The target is immunity protein 10 of a polymorphic toxin system from Actinomycetes.

Target sequence: MVEFTARSFGFEEDEDDEVLEVGVAESADGGGVVLLIQRATYDPDEQDVNLGLDSYCLVSDGRTHYGGVVRAARVGEELQLDMSSEAADTLDLDARVRIRLDGPEEQVEVFFRGLRTVLDWGRSADRPEMVGF

Starting minibinder sequence: SFYSDLEVRRRMREILESVVSAGSGARFRRAFTLLELNILKRLIREFRAAGNENAARVELKLRPGNEIEIIVRP

A model of the two together, with the target as the first chain:
């Protein structure tokens, strides 16, 4: 099990490059353990589907995996992720990841709304169970 | 943002320039984030609009391990 406190976290849209992103980072300056989750803002066309872009993307420490969240749960200020073995191996993480969000409640609420927006999209097989948010 | 979009765009431009400069038959293969791929797709359009003949022959293909291959067709 991987556990850390995120002192930096948020939800952002890049309109120009058509990406929605949520992220957490252990350090306030964005260093330490970092996990990003991205999805497209647009509806995938046939080429996008052929490239696998109809799923969200997990990013950690220069590693990427499309899809792979099995369950995402909110417990107070904590994000709990259960990942497929493939995603955990690719990202050099564990199947169980627990992240305490150290920040204002309003910012935590924005983060979890963003997280649902990013995860509840694309291929149905890649959409996790979502609990508490 | 957790990444600078300018830095991501600079890196993706360097990759595309390298592949395009290598010319006909060139291939590059990487795992890319979604942001990187969207930027790459935009850069390919820009290179084509600027009249780059090798960029006109660029194709993207999904490969095993969720990698994308950038190919300059002969």
């Amino acid at each position: 099990m991987v556990e850390f406190t995120a002192r930096s976290f948020g939800f952002e849209e890049d309109e120009d490059d058509e990406v929605l992103e949520v992220g957490v980072a252990e350090s306030a300056d964005g260093g330490g353990v970092v996990l990003l989750i991205q999805r497209a803002t647009y509806d995938p066309d046939e080429q996008d589907v052929n490239l696998g872009l109809d799923s969200y993307c997990l990013v950690s420490d220069g590693r990427t995996h499309y899809g792979g969240v099995v369950r995402a749960a909110r417990v107070g200020e904590e994000l709990q992720l259960d990942m497929s073995s493939e995603a955990a191996d690719t990202l050099d993480l564990d199947a169980r990841v627990r992240i305490r969000l150290d920040g204002p409640e309003e910012q935590v609420e924005v983060f979890f709304r963003g997280l649902r927006t990013v995860l509840d999209w694309g291929r149905s097989a890649d959409r996790p169970e979502m609990v508490g948010f | 943002s957790f990444y600078s979009d300018l830095e991501v765009r600079r890196r993706m431009r360097e990759i595309l320039e390298s592949v395009v400069s290598a010319g006909s038959g060139a291939r590059f293969r990487r795992a890319f984030t979604l942001l990187e791929l969207n930027i790459l797709k935009r850069l390919i359009r820009e290179f084509r609009a600027a009249g780059n003949e090798n960029a006109a022959r660029v194709e993207l293909k999904l490969r095993p391990g969720n990698e994308i291959e950038i190919i300059v067709r002969p």

All structures and changes in binding described here are computed predictions, and none has been measured.

The first step makes the swap F2V in the binder, and the modelled interaction stays about the same. Phe2, in the N-terminal loop, rests against the target's Ser8, Phe9, Gly23, Val24, Ala25 and Leu36, while the smaller valine finds no lasting partner. That patch looks extensive, but it apparently contributes little. The starting design remains the parent sequence, the one on which further swaps are made.

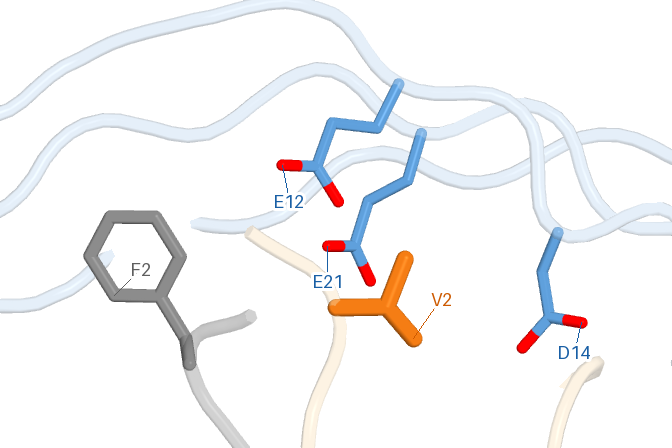
F2V near target Glu12, Asp14 and Glu21, with the old binder laid onto the new pose, the old side chain gray, the new one orange and target residues blue. Here and below, any dashes link polar atoms that lie close in one sampled model; the discussion ignores those that don't recur across predictions.

Next comes A50E, which also leaves the modelled interaction essentially unchanged. Position 50 lies in the binder's second helix, and neither alanine nor glutamate there keeps any contact with the target. The swap is not kept.

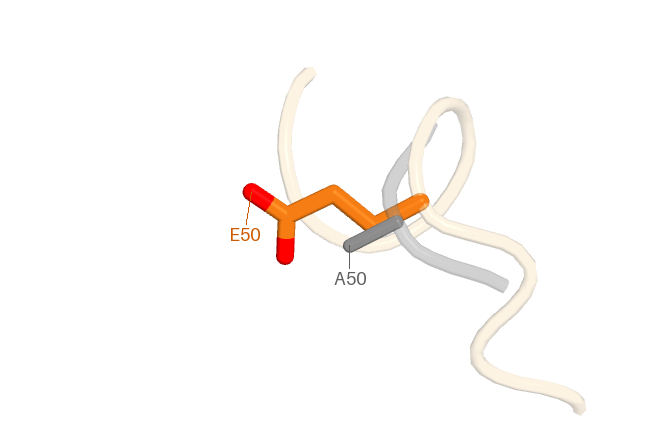
A50E, with no target residue close enough to be drawn.

With T33Q, the modelled interaction gets much weaker. The binder's Thr33 sits in the loop just before the second helix and lies against target Val59. With glutamine, the binder can no longer be placed reliably, so its new contacts are unknown. A plausible inference is that this spot fits a short, branched side chain and has no room for a longer polar one. Thr33 stays.

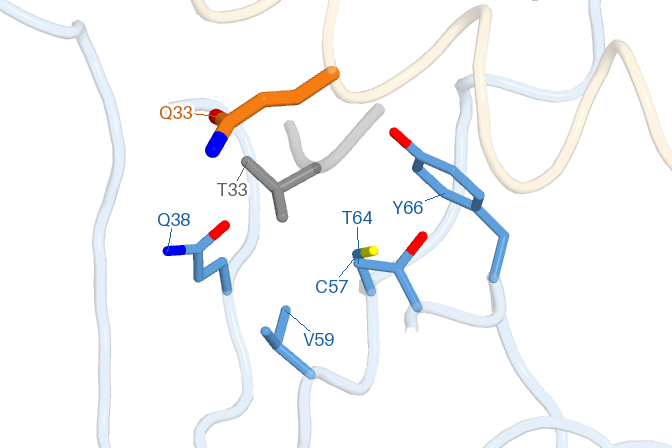
T33Q among target Gln38, Cys57, Val59, Thr64 and Tyr66.

The pair L35M/N38G makes the modelled interaction much weaker and is dropped. Both positions are in the second helix. Met35 keeps leucine's contact with target Asp17 and the backbone hydrogen bond to Gln38, but loses Val19. The binder's Asn38 hydrogen-bonds to the target backbone at Asp17 and Glu18, and both bonds to and leans on Tyr42, whereas glycine only grazes Asp17. Nearby, binder Leu34 trades target Ala40 for Cys57. Glycine removes a well-connected side chain and may loosen the helix, though this step cannot separate the two swaps.

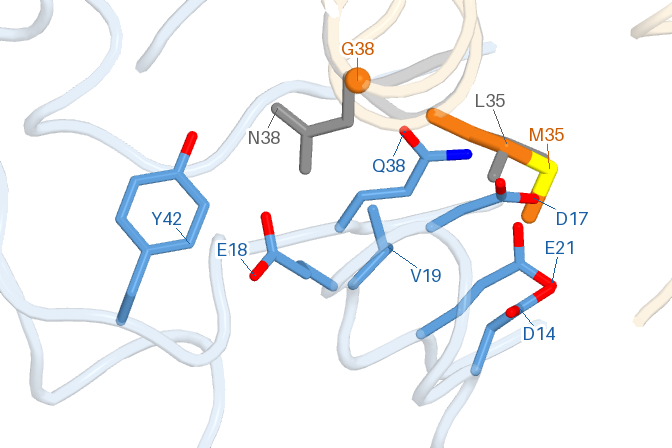
L35M/N38G with target Asp14, Asp17, Glu18, Val19, Glu21, Gln38 and Tyr42.

The next swap is D5V, and the modelled interaction gets stronger. Asp5, in the binder's first helix, holds a negative charge close to the target's Asp14 and Asp17. Valine hardly reaches either, so the gain probably comes from relieving repulsion more than from new packing at this position. Binder Tyr3 also picks up a hydrogen bond and packing with target Glu21. This variant becomes the parent sequence.

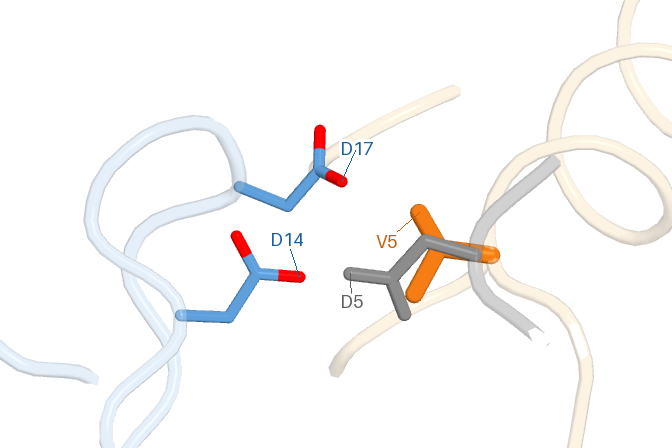
D5V beside target Asp14 and Asp17.

L62K makes no appreciable difference to the modelled interaction. Leu62, on the binder's second strand, touches target Leu51, and lysine does too, presumably through the hydrocarbon part of its side chain. The parent sequence keeps leucine.

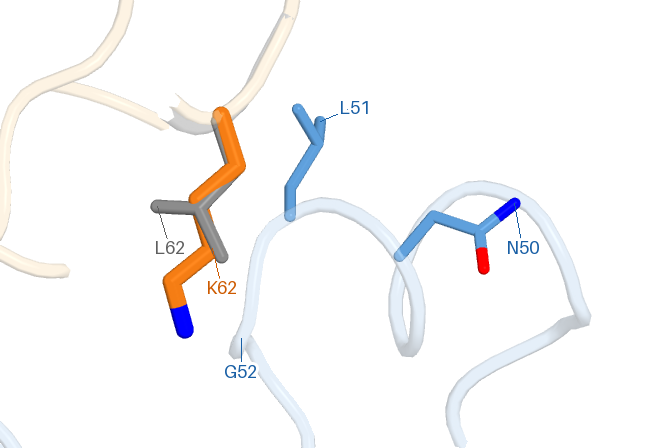
L62K beside target Asn50, Leu51 and Gly52.

Under N38L/L62K, the modelled interaction holds about level. Leu38 gives up asparagine's hydrogen bonds and instead nestles against target Glu18, Tyr42 and Leu53. Lys62 again meets target Leu51, and binder Leu34 loses target Ala40. Since L62K alone is neutral, packing at position 38 seems able to stand in for the polar network. Neither swap is carried forward.

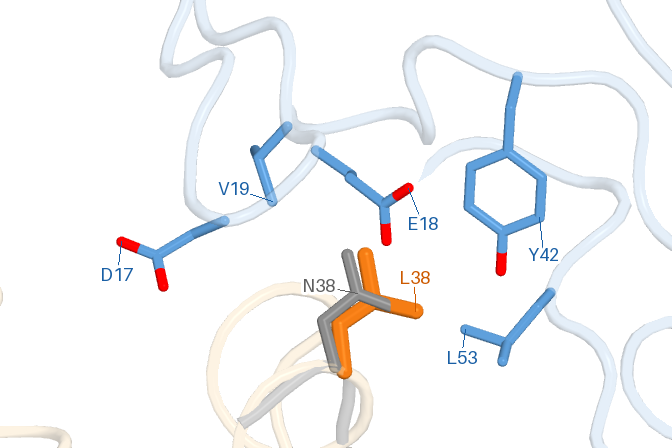
N38L with target Asp17, Glu18, Val19, Tyr42 and Leu53.

R9L/K41Y gives a weaker modelled interaction and is set aside. In the parent sequence, Arg9 on the first helix forms a salt bridge with target Asp17, and Lys41 on the second forms one with target Asp48. Leu9 has no stable contact, and Tyr41 only skims the target's Gln47, Asp48, Leu51 and Leu53. Binder Tyr3 also loses its hydrogen bond to Glu21 and its contact with Leu36, and binder Thr33 its backbone bond to Tyr66. Removing positive charges from an acidic interface is the likely cost, but each swap's share is unknown.

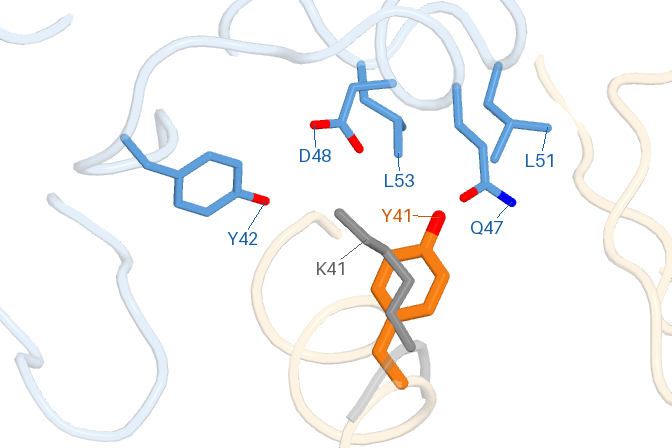
K41Y with target Tyr42, Gln47, Asp48, Leu51 and Leu53.

After A31E, the modelled interaction is about as strong as before. Ala31, in the loop leading to the binder's second helix, just brushes target Thr64, while glutamate hydrogen-bonds to both its side chain and its backbone. Binder Thr33 also gains contact with Thr64, and Arg9 a salt bridge to target Asp16. These added contacts do not explain the flat result, and alanine is retained.

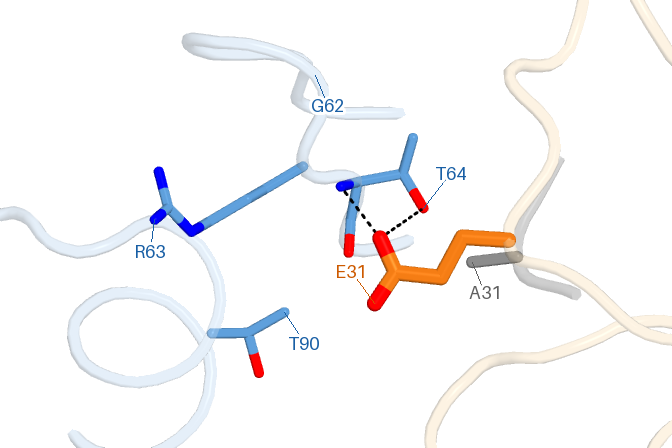
A31E near target Gly62, Arg63, Thr64 and Thr90.

The following step combines N38T/N66R, and the modelled interaction gets far weaker. Thr38 makes only glancing contact with target Asp17, Glu18, Val19 and Tyr42, offering neither asparagine's hydrogen bonds nor leucine's packing. On the binder's third strand, Asn66 scarcely reaches target His65; arginine there lies against target Tyr66 but brings its positive charge near Arg123. Elsewhere, binder Tyr3 loses its bond to Glu21 and Thr33 gains contact with Thr64. Either a poor fit at 38 or repulsion at 66 could be responsible, and both swaps are discarded.

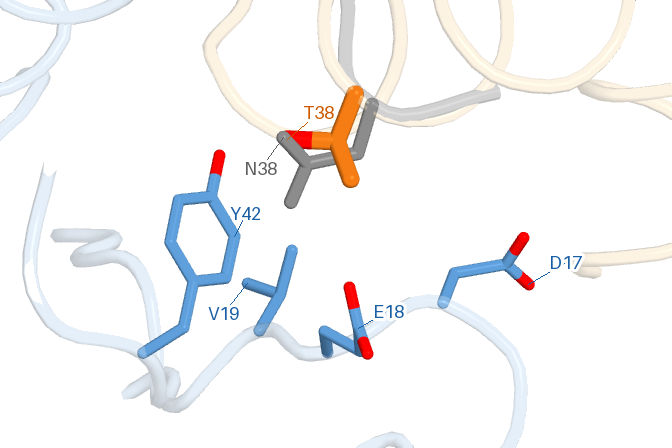
N38T with target Asp17, Glu18, Val19 and Tyr42.

With K61V/N66Q, the modelled interaction gets stronger. Position 61, on the binder's second strand, is only marginally in touch with target Leu51 as either lysine or valine. Gln66, one methylene longer than asparagine, hydrogen-bonds to target His65 and to the backbone of Tyr66, and also packs against that tyrosine. Extra reach without a charge is the likelier explanation, although valine suits a strand and may contribute. Both swaps join D5V in the parent sequence.

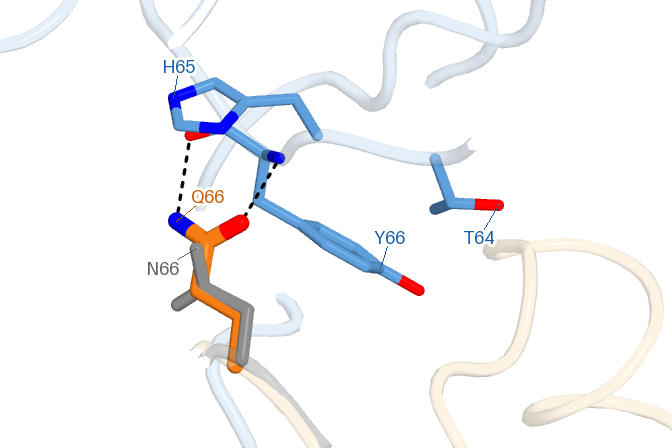
N66Q beside target Thr64, His65 and Tyr66.

L35R/L62K leaves the modelled interaction roughly where it is. Arg35 preserves leucine's contacts with target Asp17, Val19 and Gln38, extends to Asp14, and forms salt bridges with both aspartates. Lys62 still touches target Leu51. Binder Phe2 gains Ser8 and Phe9 and Arg9 pairs with Asp14, while binder Leu34 loses Ala40. Position 35 appears to tolerate a long, positive side chain, perhaps with the new salt bridges offset by the cost of shedding water. The pair is not adopted.

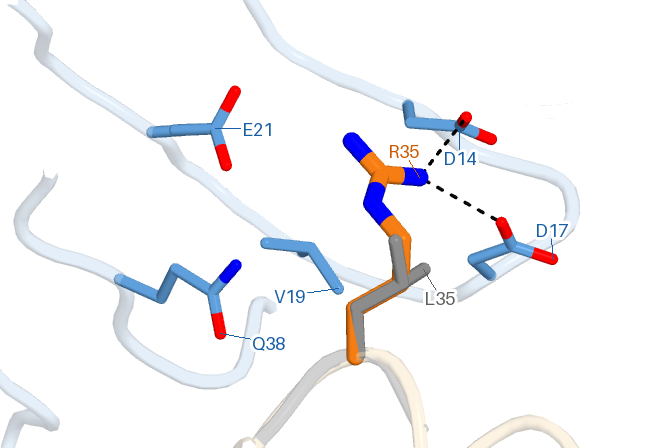
L35R with target Asp14, Asp17, Val19, Glu21 and Gln38.

For R9K/L37M, the modelled interaction shows no real change. Lys9 maintains the salt bridge to target Asp17, and Met37, in the second helix, sits against target Leu53 as leucine does. Around them, binder Lys41 exchanges its contact with Leu53 for a hydrogen bond to Tyr42, Ile39 loses target Asp17, and Phe2 gains target Ser8 and Gly30. Both swaps conserve the local chemistry, and the parent sequence stands.

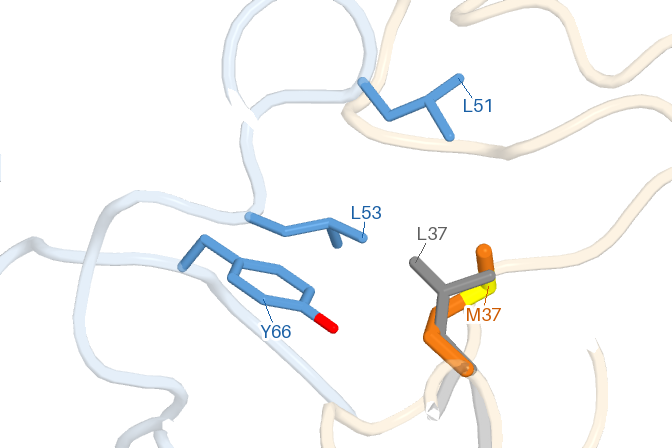
L37M near target Leu51, Leu53 and Tyr66.

R9K/I44L is likewise neutral for the modelled interaction. Lysine again takes over arginine's pairing with target Asp17. Position 44, farther along the binder's second helix, makes no persistent target contact with either side chain. Neither swap is kept.

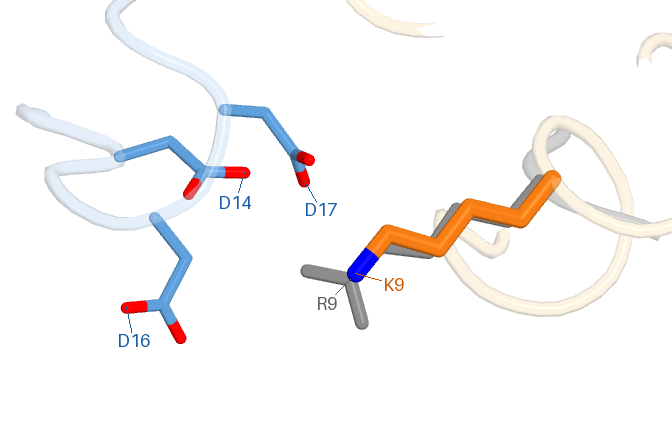
R9K near target Asp14, Asp16 and Asp17.

When the swaps are L35K/Q66L, the modelled interaction gets weaker. Lys35 behaves much like arginine, retaining target Asp17, Val19 and the backbone bond to Gln38 while adding a salt bridge to Asp14. Leu66 rests on target His65 but loses glutamine's hydrogen bonds and its contact with Tyr66, and binder Lys41 slips off Leu53. Because arginine is tolerated at 35, suspicion falls on the loss of Gln66, though that swap is not tested alone. The parent sequence is unchanged.

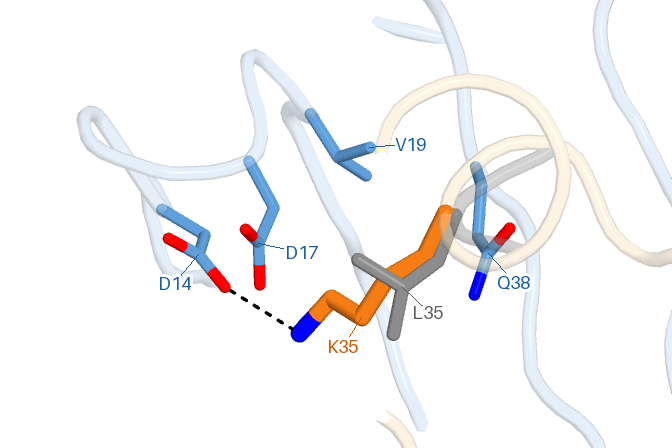
L35K with target Asp14, Asp17, Val19 and Gln38.

R9H has little effect on the modelled interaction. Histidine replaces the salt bridge to target Asp17 with a hydrogen bond and packing against the same residue. This suggests that a polar partner is enough at binder position 9, without a full positive charge. Arg9 stays.

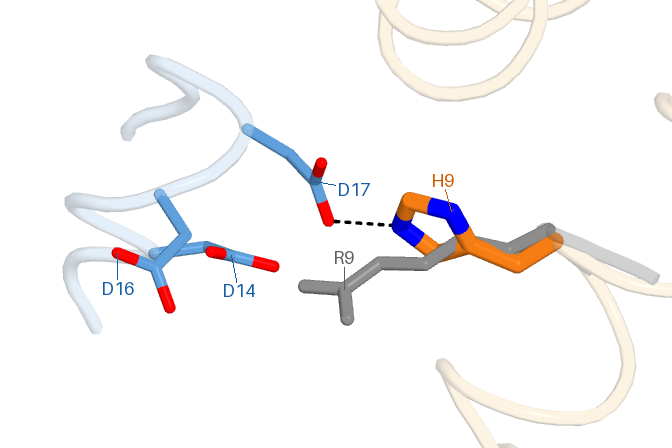
R9H near target Asp14, Asp16 and Asp17.

With L34K/I39T, the modelled interaction becomes far weaker. Leu34, at the start of the binder's second helix, is surrounded by target Gln38, Arg39, Ala40, Leu53, Cys57 and Tyr66. Lysine keeps the backbone hydrogen bonds to Gln38 and Tyr66 and adds a bond to the backbone of Leu53, but its packing shrinks to Gln38 and Arg39. Thr39 retains isoleucine's contact with target Asp17 and adds a hydrogen bond.

The binder's neighboring residues shift too: Asn38 packs against Asp17 instead of Tyr42, Lys41 leaves Leu53, and Arg42 loses its bond to the Asp16 backbone. Farther away, Phe2 gains target Ser8 and Phe9. Placing a charge in the largely nonpolar pocket around position 34 is the most plausible cause, though I39T cannot be cleared. Both swaps are rejected.

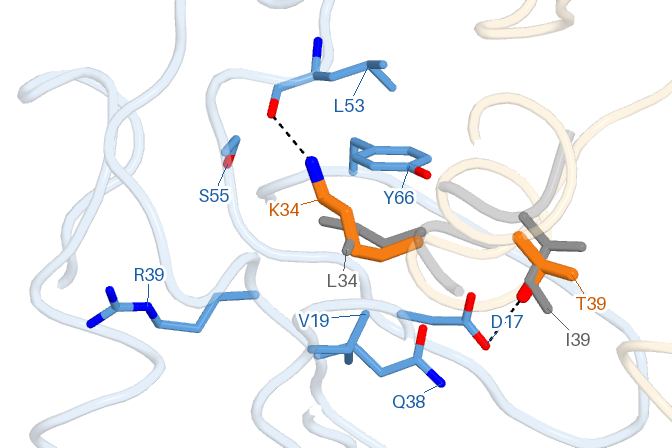
L34K/I39T with target Asp17, Val19, Gln38, Arg39, Leu53, Ser55 and Tyr66.

L37M on its own keeps the modelled interaction about the same. Methionine covers target Leu53 as leucine does, and binder Lys41 gains a hydrogen bond to target Tyr42. Either hydrophobic side chain seems to serve, and leucine remains.

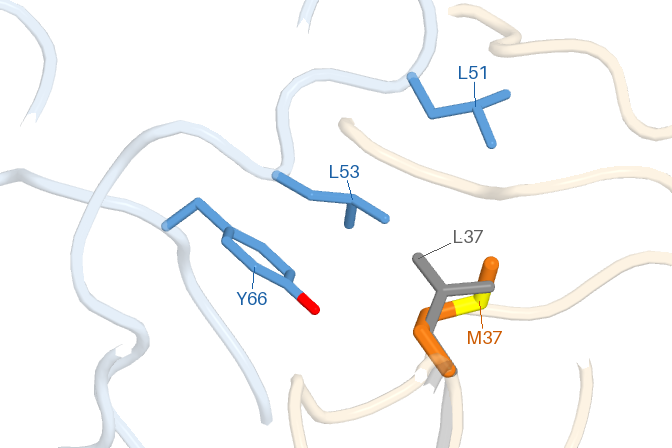
L37M with target Leu51, Leu53 and Tyr66.

Taken alone, R9K produces no clear shift in the modelled interaction. The salt bridge to target Asp17 survives the shorter side chain, in line with the paired steps containing this swap. The parent sequence keeps arginine.

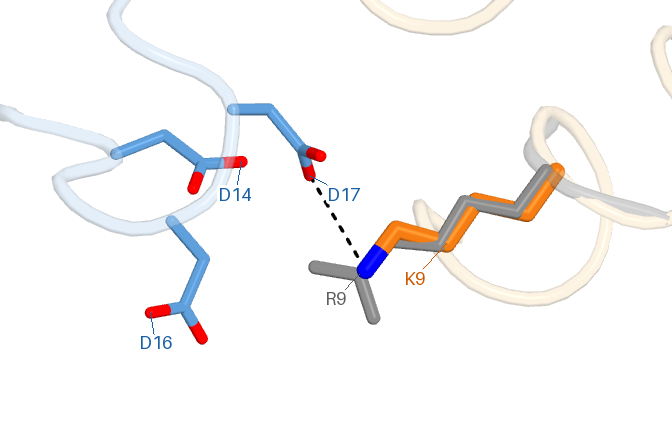
R9K with target Asp14, Asp16 and Asp17.

The best design overall carries D5V/K61V/N66Q. Its interface is predicted with confidence, and its modelled interaction is much stronger than that of the starting design.

Final sequence: SFYSVLEVRRRMREILESVVSAGSGARFRRAFTLLELNILKRLIREFRAAGNENAARVELVLRPGQEIEIIVRP

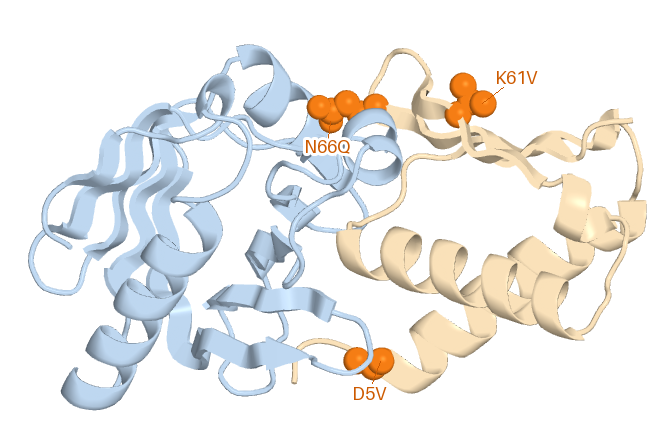
The whole final complex, with the target pale blue, the binder pale orange and the side chains changed by D5V/K61V/N66Q as orange spheres.

The predictions favor a binder anchored by its second helix and the loop before it, with backbone hydrogen bonds to target Gln38 and Tyr66. They prefer compact threonine to glutamine at 33, against target Val59. Judging from paired swaps, they also favor hydrophobic leucine at 34, a residue at 38 that engages target Tyr42 through hydrogen bonds or packing, and glutamine at 66 to reach target His65 and Tyr66. Val61 accompanies that glutamine, with its own contribution unresolved.

Around this core, the acidic target is predicted to suit an uncharged residue at binder position 5, a positive or hydrogen-bonding one at 9, and probably lysine at 41. Positions 35, 37 and 62 accept the long side chains that preserve their packing, while the swaps at 2, 31, 44 and 50 matter little. The predictions argue against a negative charge beside target Asp14 and Asp17 and, less certainly, against a charge at 34, glycine or threonine at 38, arginine or leucine at 66, and removing the positive charges at 9 and 41 together.